# Designing a minibinder against a bacterial cupin type-2 domain-containing protein

Target, a bacterial cupin type-2 domain-containing protein: MSFQTNIIEATKKNKFFRQVLFTGKKSQLVVMSIKKNGEIGEETHDNVEQILFFLRGEGKAILDGVESPITKGDVVIVTPGTKHNFINTGKGALKVYTVYCPPNHIDGRIHKTKKQADKDKEDEEFGHQVQ

Starting binder: NDLLIELDREIADLQSQIASVQQELQDAKERNRRSGGGGSDAAREEEEDLEDFIQSLKNELEAVQMERQQARAAAAHGGHHHHHHAAARRQQQ

The predicted pose of the binder on its target:
């Protein structure tokens, strides 16, 4: 099934740490909201490429230990094997929409907070099994 | 102006979502009370997760309200508040 949305409005409206919007066969669309003083969390995806679009806020990208500032309009592409994290350094929420290639999260998953995401071992295992 | 309208919409959305999650927390507390005082680790984690989420929404709301106040002040001054940046504006033009 195909999917269409206004991604700017969906990203602005999203208040959850992570919300899977659509899971295709080769890509997955996800929106994220990172609270003040929060972060996405340090990760490495062995077999997944991730494209992040920063819609609003200020942050810092850390890619294999190299830090770069993030601001509205920036795009970051995380290739497989790159250790990465994204930290909210702004005064409000950091609003992001992102595409995983291939899908990295269980279809329809919602994590209200990072703590909830960190405790979701089923979703973590799903991502580890991606080839 | 368009910025103020957008910020007002976002404030209303945040206020509505805070109310919704506060109700969800109250429902969870009621279930836990009925279960003999809410002693399970899962029940406590649910309440803590909802409380944390509410606090993050309140923090976001505060930030948007501050942005709205700044935008309203700028609109009242005609939207061109550059007097202290006159030297800086020659670098930007």
């Amino acid at each position: 099934m195909s999917f269409q949305t206004n991604i700017i409005e969906a990203t602005k409206k999203n208040k959850f740490f992570r919300q899977v919007l659509f899971t295709g066969k080769k890509s997955q669309l996800v929106v994220m909201s990172i609270k003040k003083n929060g972060e996405i969390g340090e990760e490495t995806h062995d077999n997944v490429e991730q494209i992040l679009f920063f819609l609003r806020g200020e942050g810092k990208a850390i890619l294999d230990g190299v830090e770069s500032p993030i601001t509205k309009g920036d795009v970051v592409i995380v290739t497989p094997g790159t250790k990465h994290n994204f930290i909210n350094t702004g005064k409000g929420a950091l609003k992001v929409y992102t595409v995983y290639c291939p899908p990295n999260h269980i279809d329809g998953r919602i994590h209200k907070t990072k703590k909830q995401a960190d405790k979701d071992k089923e979703d973590e295992e799903f991502g580890h099994q991606v080839q | 102006n368009d910025l103020l309208i957008e910020l007002d919409r976002e404030i209303a959305d945040l206020q509505s979502q805070i109310a919704s999650v506060q109700q969800e927390l109250q429902d969870a507390k009621e279930r836990n009370r009925r279960s003999g005082g809410g002693g399970s680790d899962a029940a406590r984690e649910e309440e803590e997760d909802l409380e944390d989420f509410i606090q993050s929404l309140k923090n976001e709301l505060e930030a948007v309200q501050m942005e709205r106040q700044q935008a309203r002040a700028a609109a009242a001054h005609g939207g061109h508040h550059h007097h202290h940046h006159a030297a800086a504006r020659r670098q930007q033009q």

All structures and binding outcomes described here were predicted by computer, not measured in an experiment.

Mutant 1. The first replacement in the binder was E to Q at position 60, in helix 2. Predicted affinity declined steeply from that of the parent sequence, meaning the best design so far. E60 had formed salt bridges with target R56 and K95 and rested against target K15 and A93, whereas the mutant had no reliable bound pose. Glutamine is close to glutamate in size but neutral, so the charge probably mattered.

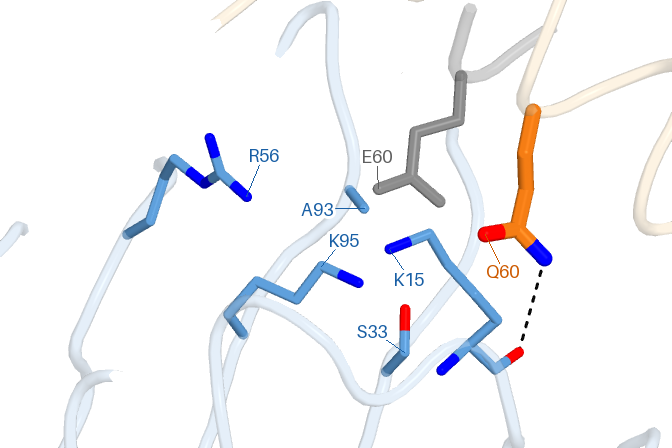
E to Q at position 60, with the old side chain in gray, the new one in orange, and target residues including K15, R56, A93 and K95 in blue. Throughout, dashed lines are the polar contacts of just the one model drawn; a bond that most other predictions lack is treated as absent in the text.

Mutant 2. Binding was examined for E to Q at position 24 together with L to Y at position 57, and the result was a large predicted loss relative to the parent sequence. Binder E24, in helix 1, had paired with target K112, and binder L57, in helix 2, had touched target K15. No dependable complex emerged, and the lost charge could not be separated from the added bulk.

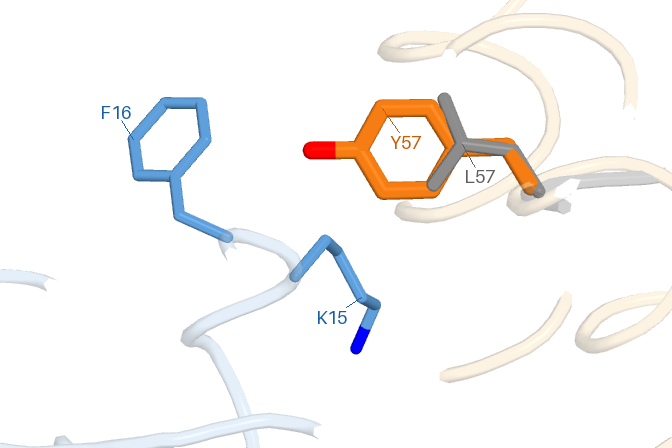
L to Y at position 57, laid onto the parent's pose beside target K15 and F16.

Mutant 3. With E to M at position 6 and E to L at position 24, the modelled complex seemed far more loosely bound than the parent's, and its arrangement was uncertain. These helix 1 glutamates had formed salt bridges with target K12 and K112, respectively. Hydrophobic side chains cannot pair with a lysine's charge, so either replacement could have contributed.

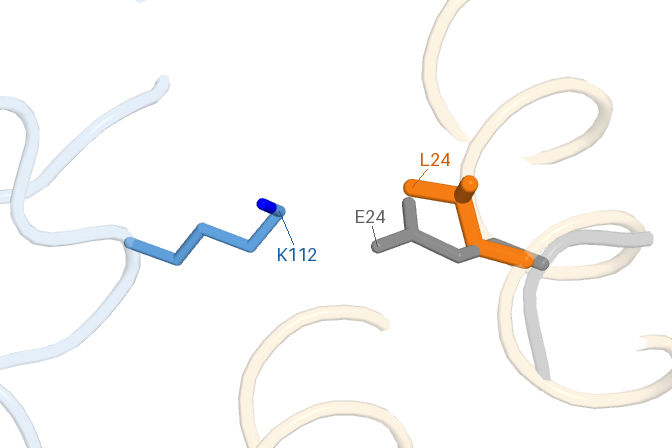
E to L at position 24, laid onto the parent's pose beside target K112.

Mutant 4. Against the parent sequence, E to D at position 60 was predicted to lose heavily on binding. The binder could not be placed with confidence. Aspartate keeps the charge but is one methylene shorter, which suggested that reach toward target R56 and K95 also mattered.

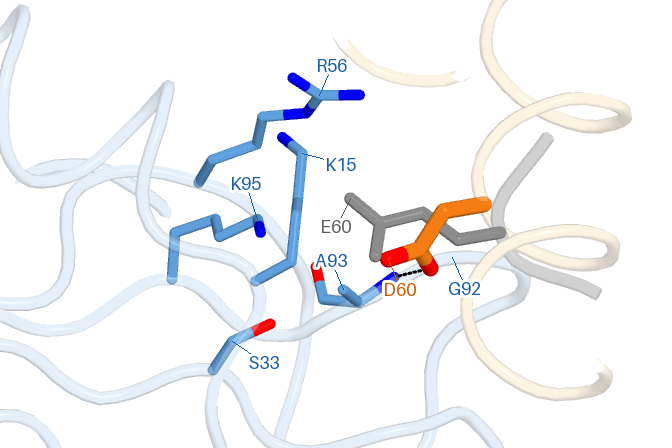
E to D at position 60, with target K15, R56, A93 and K95.

Mutant 5. This mutant combined L to M at position 57 with E to D at position 60, and the computed verdict was a weaker binder than the parent. M57 kept leucine's contact with target K15. D60 formed salt bridges with target R56 and K95, touched target A93 and hydrogen-bonded to its backbone, but lacked glutamate's contact with K15. The loss was milder than with aspartate alone, so methionine apparently helped accommodate the shorter acid.

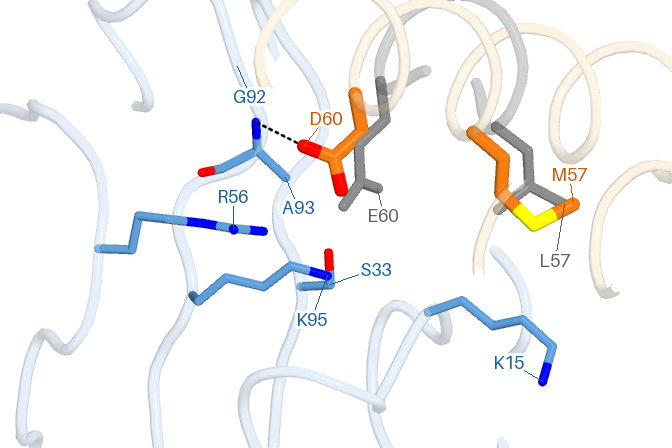
L to M at position 57 and E to D at position 60, with target K15, R56, A93 and K95.

Mutant 6. For E to F at position 24, predicted affinity fell far below the parent's. Phenylalanine could not reproduce the salt bridge to target K112, and no convincing pose was found. This single replacement showed that position 24 was sensitive by itself, probably to losing its acid, though the ring's bulk might also have counted.

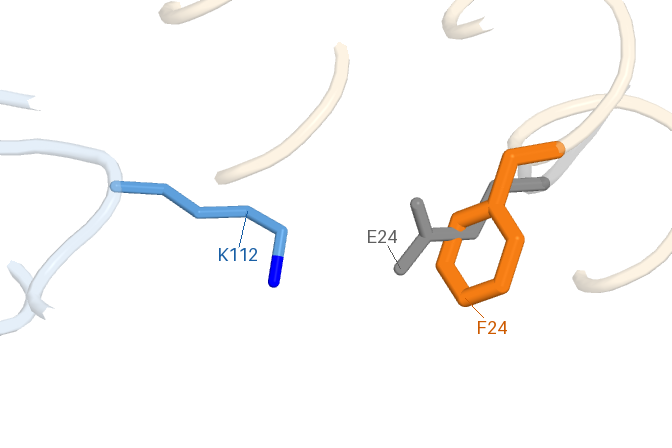
E to F at position 24, with target K112.

Mutant 7. Pairing E to L at position 24 with D to S at position 52 gave a large loss in computed binding relative to the parent sequence. Both helices gave up a salt bridge, the first to target K112 and the second to target K115, and the binder's placement became unreliable. Every mutant lacking E24 had fared badly, so serine's own effect remained unknown.

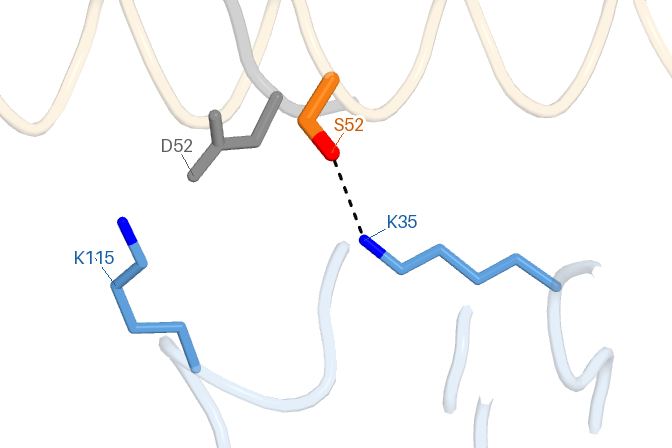
D to S at position 52, with target K35 and K115.

Mutant 8. With F to E at position 53, the predicted complex seemed much less tightly bound than the parent's. The ring, on helix 2, had nestled against target K15, F16, K112 and T113, and without it there was no trustworthy pose. Even between lysines, an acid was a poor substitute here. Lysine has a long hydrocarbon stem, and those stems, with target F16, probably offered a surface suited to a nonpolar ring.

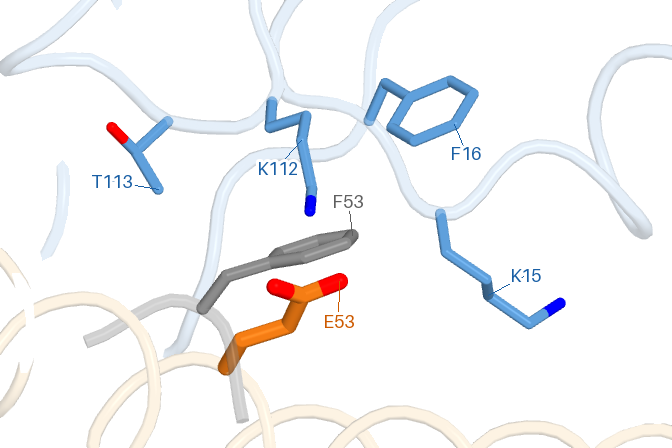
F to E at position 53, with target K15, F16, K112 and T113.

Mutant 9. Set against the parent sequence, E to W at position 60 lost on predicted binding by a wide margin. No clear docking arrangement remained. A bulky, neutral indole could not supply the salt bridges to target R56 and K95, consistent with a need for an acid here.

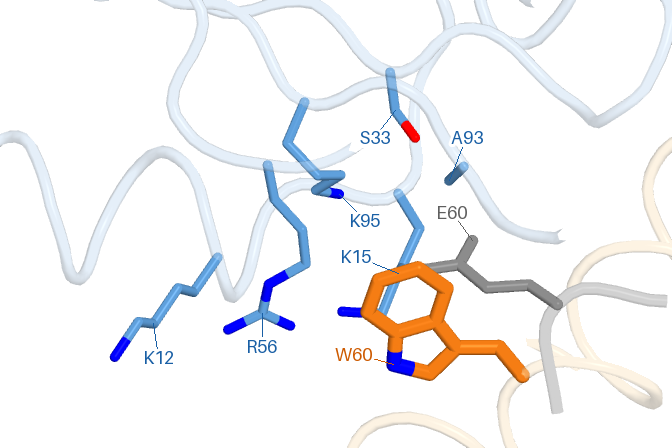
E to W at position 60, with target K15, R56, A93 and K95.

Mutant 10. Next came L to M at position 57 alone, and the computed verdict was an improved binder. Like leucine, methionine lay against target K15. Elsewhere, binder E67 gained a salt bridge with target R56, while binder S56 and E60 stopped packing against target K35 and K15, respectively. The flexible, unbranched side chain may have let helix 2 settle differently. This mutant became the parent sequence.

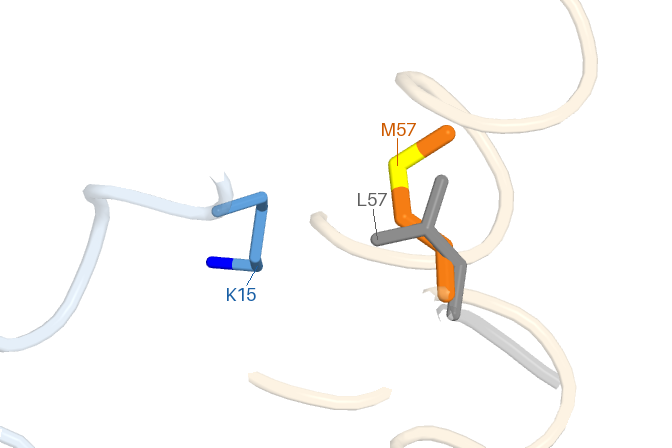
L to M at position 57, with target K15.

Mutant 11. For F to H at position 53 plus E to S at position 60, predicted affinity dropped sharply from that of the new parent. The complex could not be modelled reliably. Histidine offered a smaller, more polar ring to the patch around target F16, and serine could not form a salt bridge with target K95. Either could explain the decline.

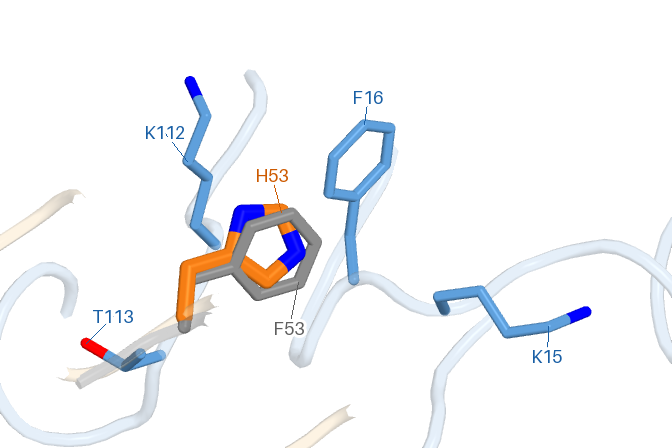
F to H at position 53, laid onto the parent's pose beside target K15, F16, K112 and T113.

Mutant 12. Binding was examined for D to E at position 52 with N to D at position 59, and the result was a predicted gain over the parent sequence. Where D52 had paired with target K115, the longer E52 paired with target K35 and lay against target T113 and K115. Binder S56 regained its contact with K35, while binder E45 and F53 lost theirs with target K119 and T113, respectively. Position 59, also in helix 2, made no lasting contact before or after, though its new charge may have suited this basic surface. Neither replacement was tested alone, and both were carried forward.

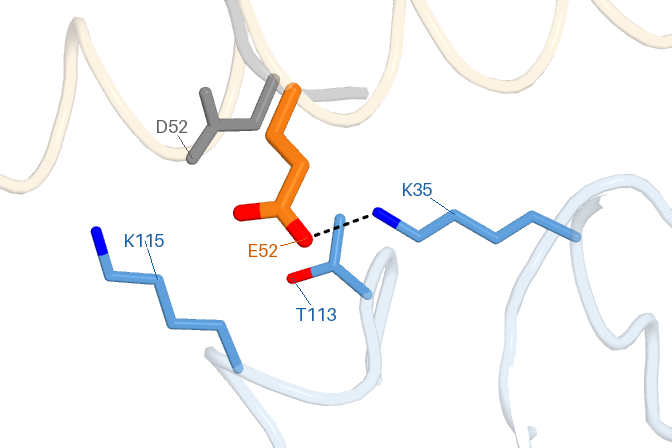
D to E at position 52, with target K35, T113 and K115.

Mutant 13. With L to W at position 14, in helix 1, the modelled complex seemed more loosely bound than the parent's. Tryptophan still touched target K15, but binder D13 lost its salt bridge to that lysine, and binder L50 and E52 lost their packing against target K112 and T113. New contacts, including a hydrogen bond from binder Q17 to K15 and a salt bridge from binder D49 to target K115, evidently did not compensate. The large ring may have unsettled the surrounding fit.

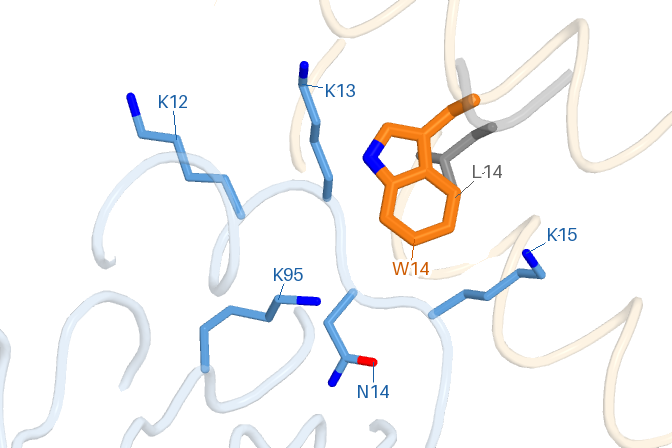
L to W at position 14, with target K12, K13, N14, K15 and K95.

Mutant 14. Against the parent sequence, L to Q at position 14 with E to M at position 60 was expected to lose badly on binding. Q14 stayed against target K15, and M60 touched target K15 and A93, but the salt bridge to target K95 was gone. Binder D13 and F53 also lost their contacts with K15, despite gains elsewhere along helix 2. Earlier mutants made the missing acid a likely cause, although glutamine may have contributed.

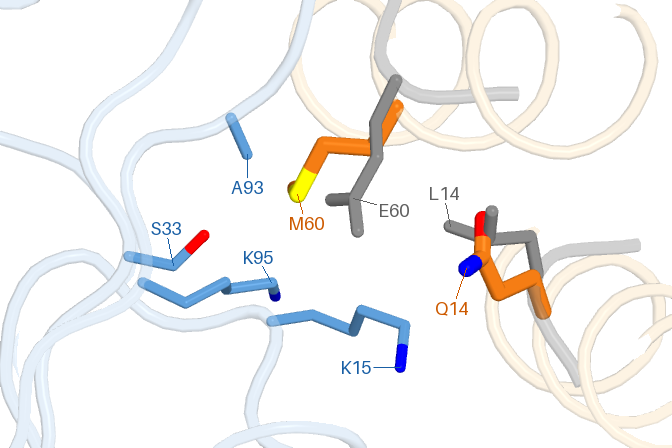
L to Q at position 14 and E to M at position 60, with target K15, S33, A93 and K95.

Mutant 15. This mutant carried E to F at position 52 and S to Q at position 56, and the computed verdict was a binder severely impaired relative to the parent. F52 still touched target T113 but lacked the salt bridge to target K35 and the contact with target K115. Q56 remained against K35. The pose shifted, and binder D13 separated from target K15. Lost charge, added bulk or both may have displaced the binder.

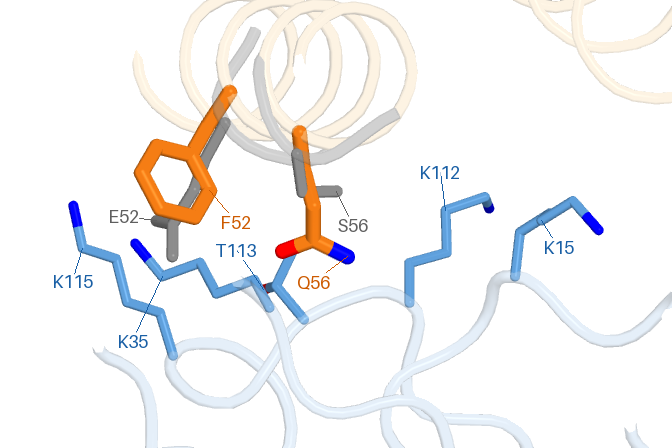
E to F at position 52 and S to Q at position 56, with target K15, K35, T113 and K115.

Mutant 16. For S to L at position 56, in helix 2, predicted affinity declined from the parent's. Leucine met target K35 as serine had, and binder F53 regained its contact with target T113, so the contacts did not explain the decline. A small polar residue may simply have fitted better beside that lysine.

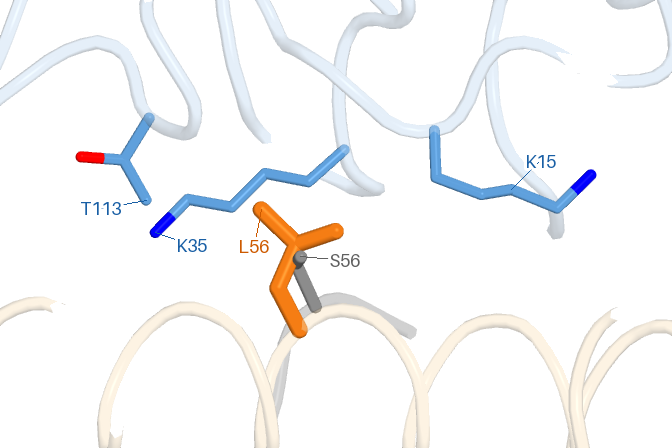
S to L at position 56, with target K15, K35 and T113.

Mutant 17. The replacement D to T at position 49, in helix 2, gave a gain in computed binding over the parent sequence. Aspartate had only grazed target T113, K115, Q116 and K119, whereas threonine settled against target K112 and Q116. Its methyl group may have supplied packing worth more than a poorly engaged charge. This mutant became the parent sequence.

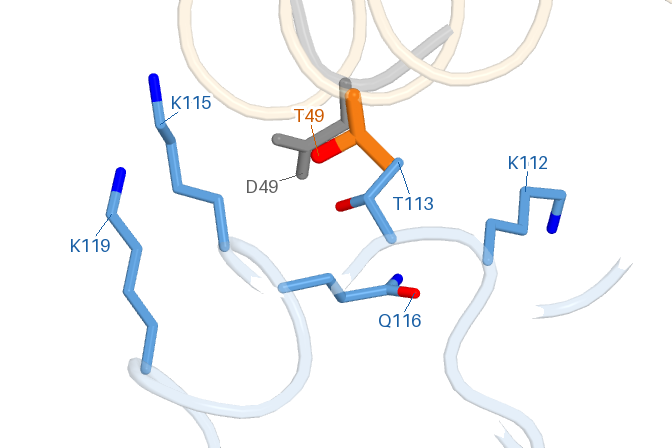
D to T at position 49, with target K112, T113, K115, Q116 and K119.

Mutant 18. With R to E at position 9 and Q to H at position 17, both in helix 1, the modelled complex seemed about as tightly bound as the parent's. Position 9 had no persistent target contact in either form. H17 rested against target K15, which glutamine had only brushed, but this brought no evident benefit, and neither replacement was kept.

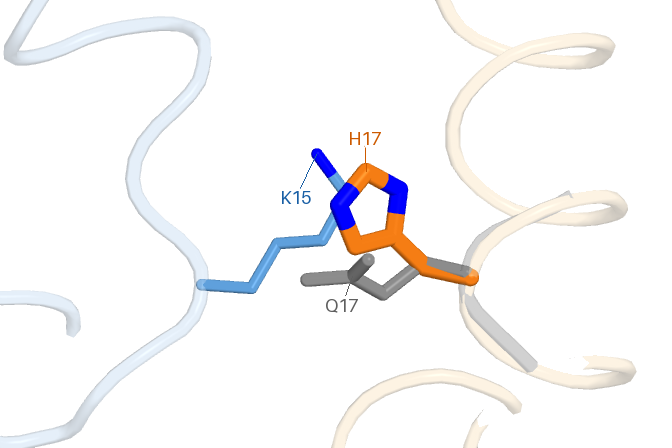
Q to H at position 17, with target K15.

Mutant 19. Against the parent sequence, R to E at position 9 alone roughly tied on predicted binding. Neither side chain engaged the target consistently, suggesting that extra negative charge did not automatically help. The parent was retained.

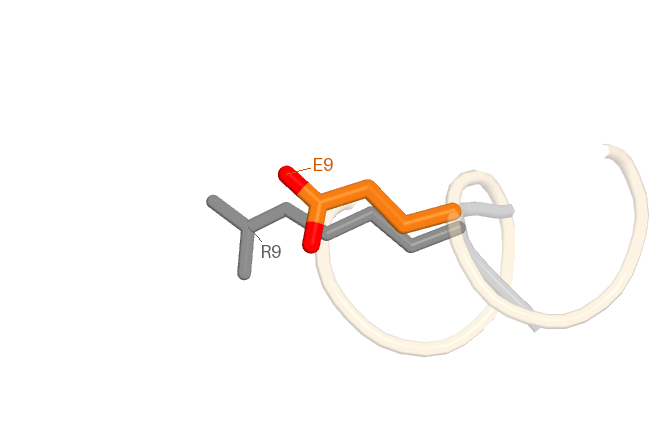
R to E at position 9, with no target residue close enough to be drawn.

The best design overall was mutant 17, which had a confidently modelled interface and was predicted to bind far better than the starting binder. It carried D to T at position 49, D to E at position 52, L to M at position 57 and N to D at position 59.

Final binder: NDLLIELDREIADLQSQIASVQQELQDAKERNRRSGGGGSDAAREEEETLEEFIQSMKDELEAVQMERQQARAAAAHGGHHHHHHAAARRQQQ

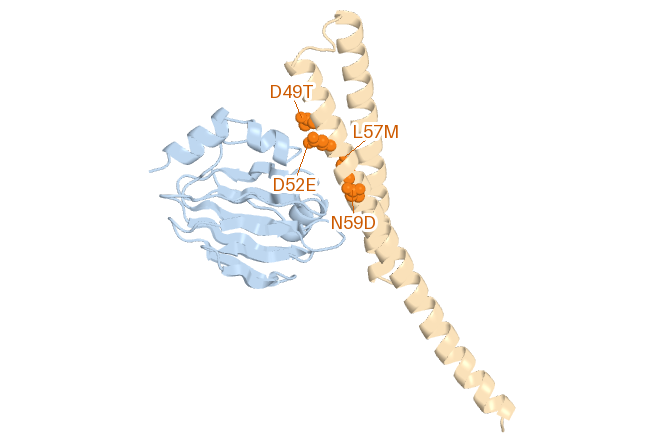
The final complex, with the target in pale blue, the binder in pale orange, and the side chains that differ from the start as orange spheres.

Against this lysine-rich site, the predictions favored well-placed acids around a patch of nonpolar packing. In the final model, binder E6 paired with target K12, D13 with target K15, E10 and E67 with target R56, and E60 with target K95. Glutamate was preferred at position 60, where every mutant with a neutral or shorter residue fared worse. Glutamate was also favored at position 24, although its salt bridge was absent from the final model. Binder E52, whose gain was shared with D59, ended up packed against target T113.

For the packing, the predictions favored phenylalanine at position 53 against target K15, F16 and K112, with leucine at 14 and flexible methionine at 57 against K15. Binder L50 lay against target K112, threonine at 49 suited target K112 and Q116, and a small serine at 56 was preferred beside target K35. The predictions argued against removing well-paired acids, making position 53 polar, or enlarging the side chains at positions 14 and 56.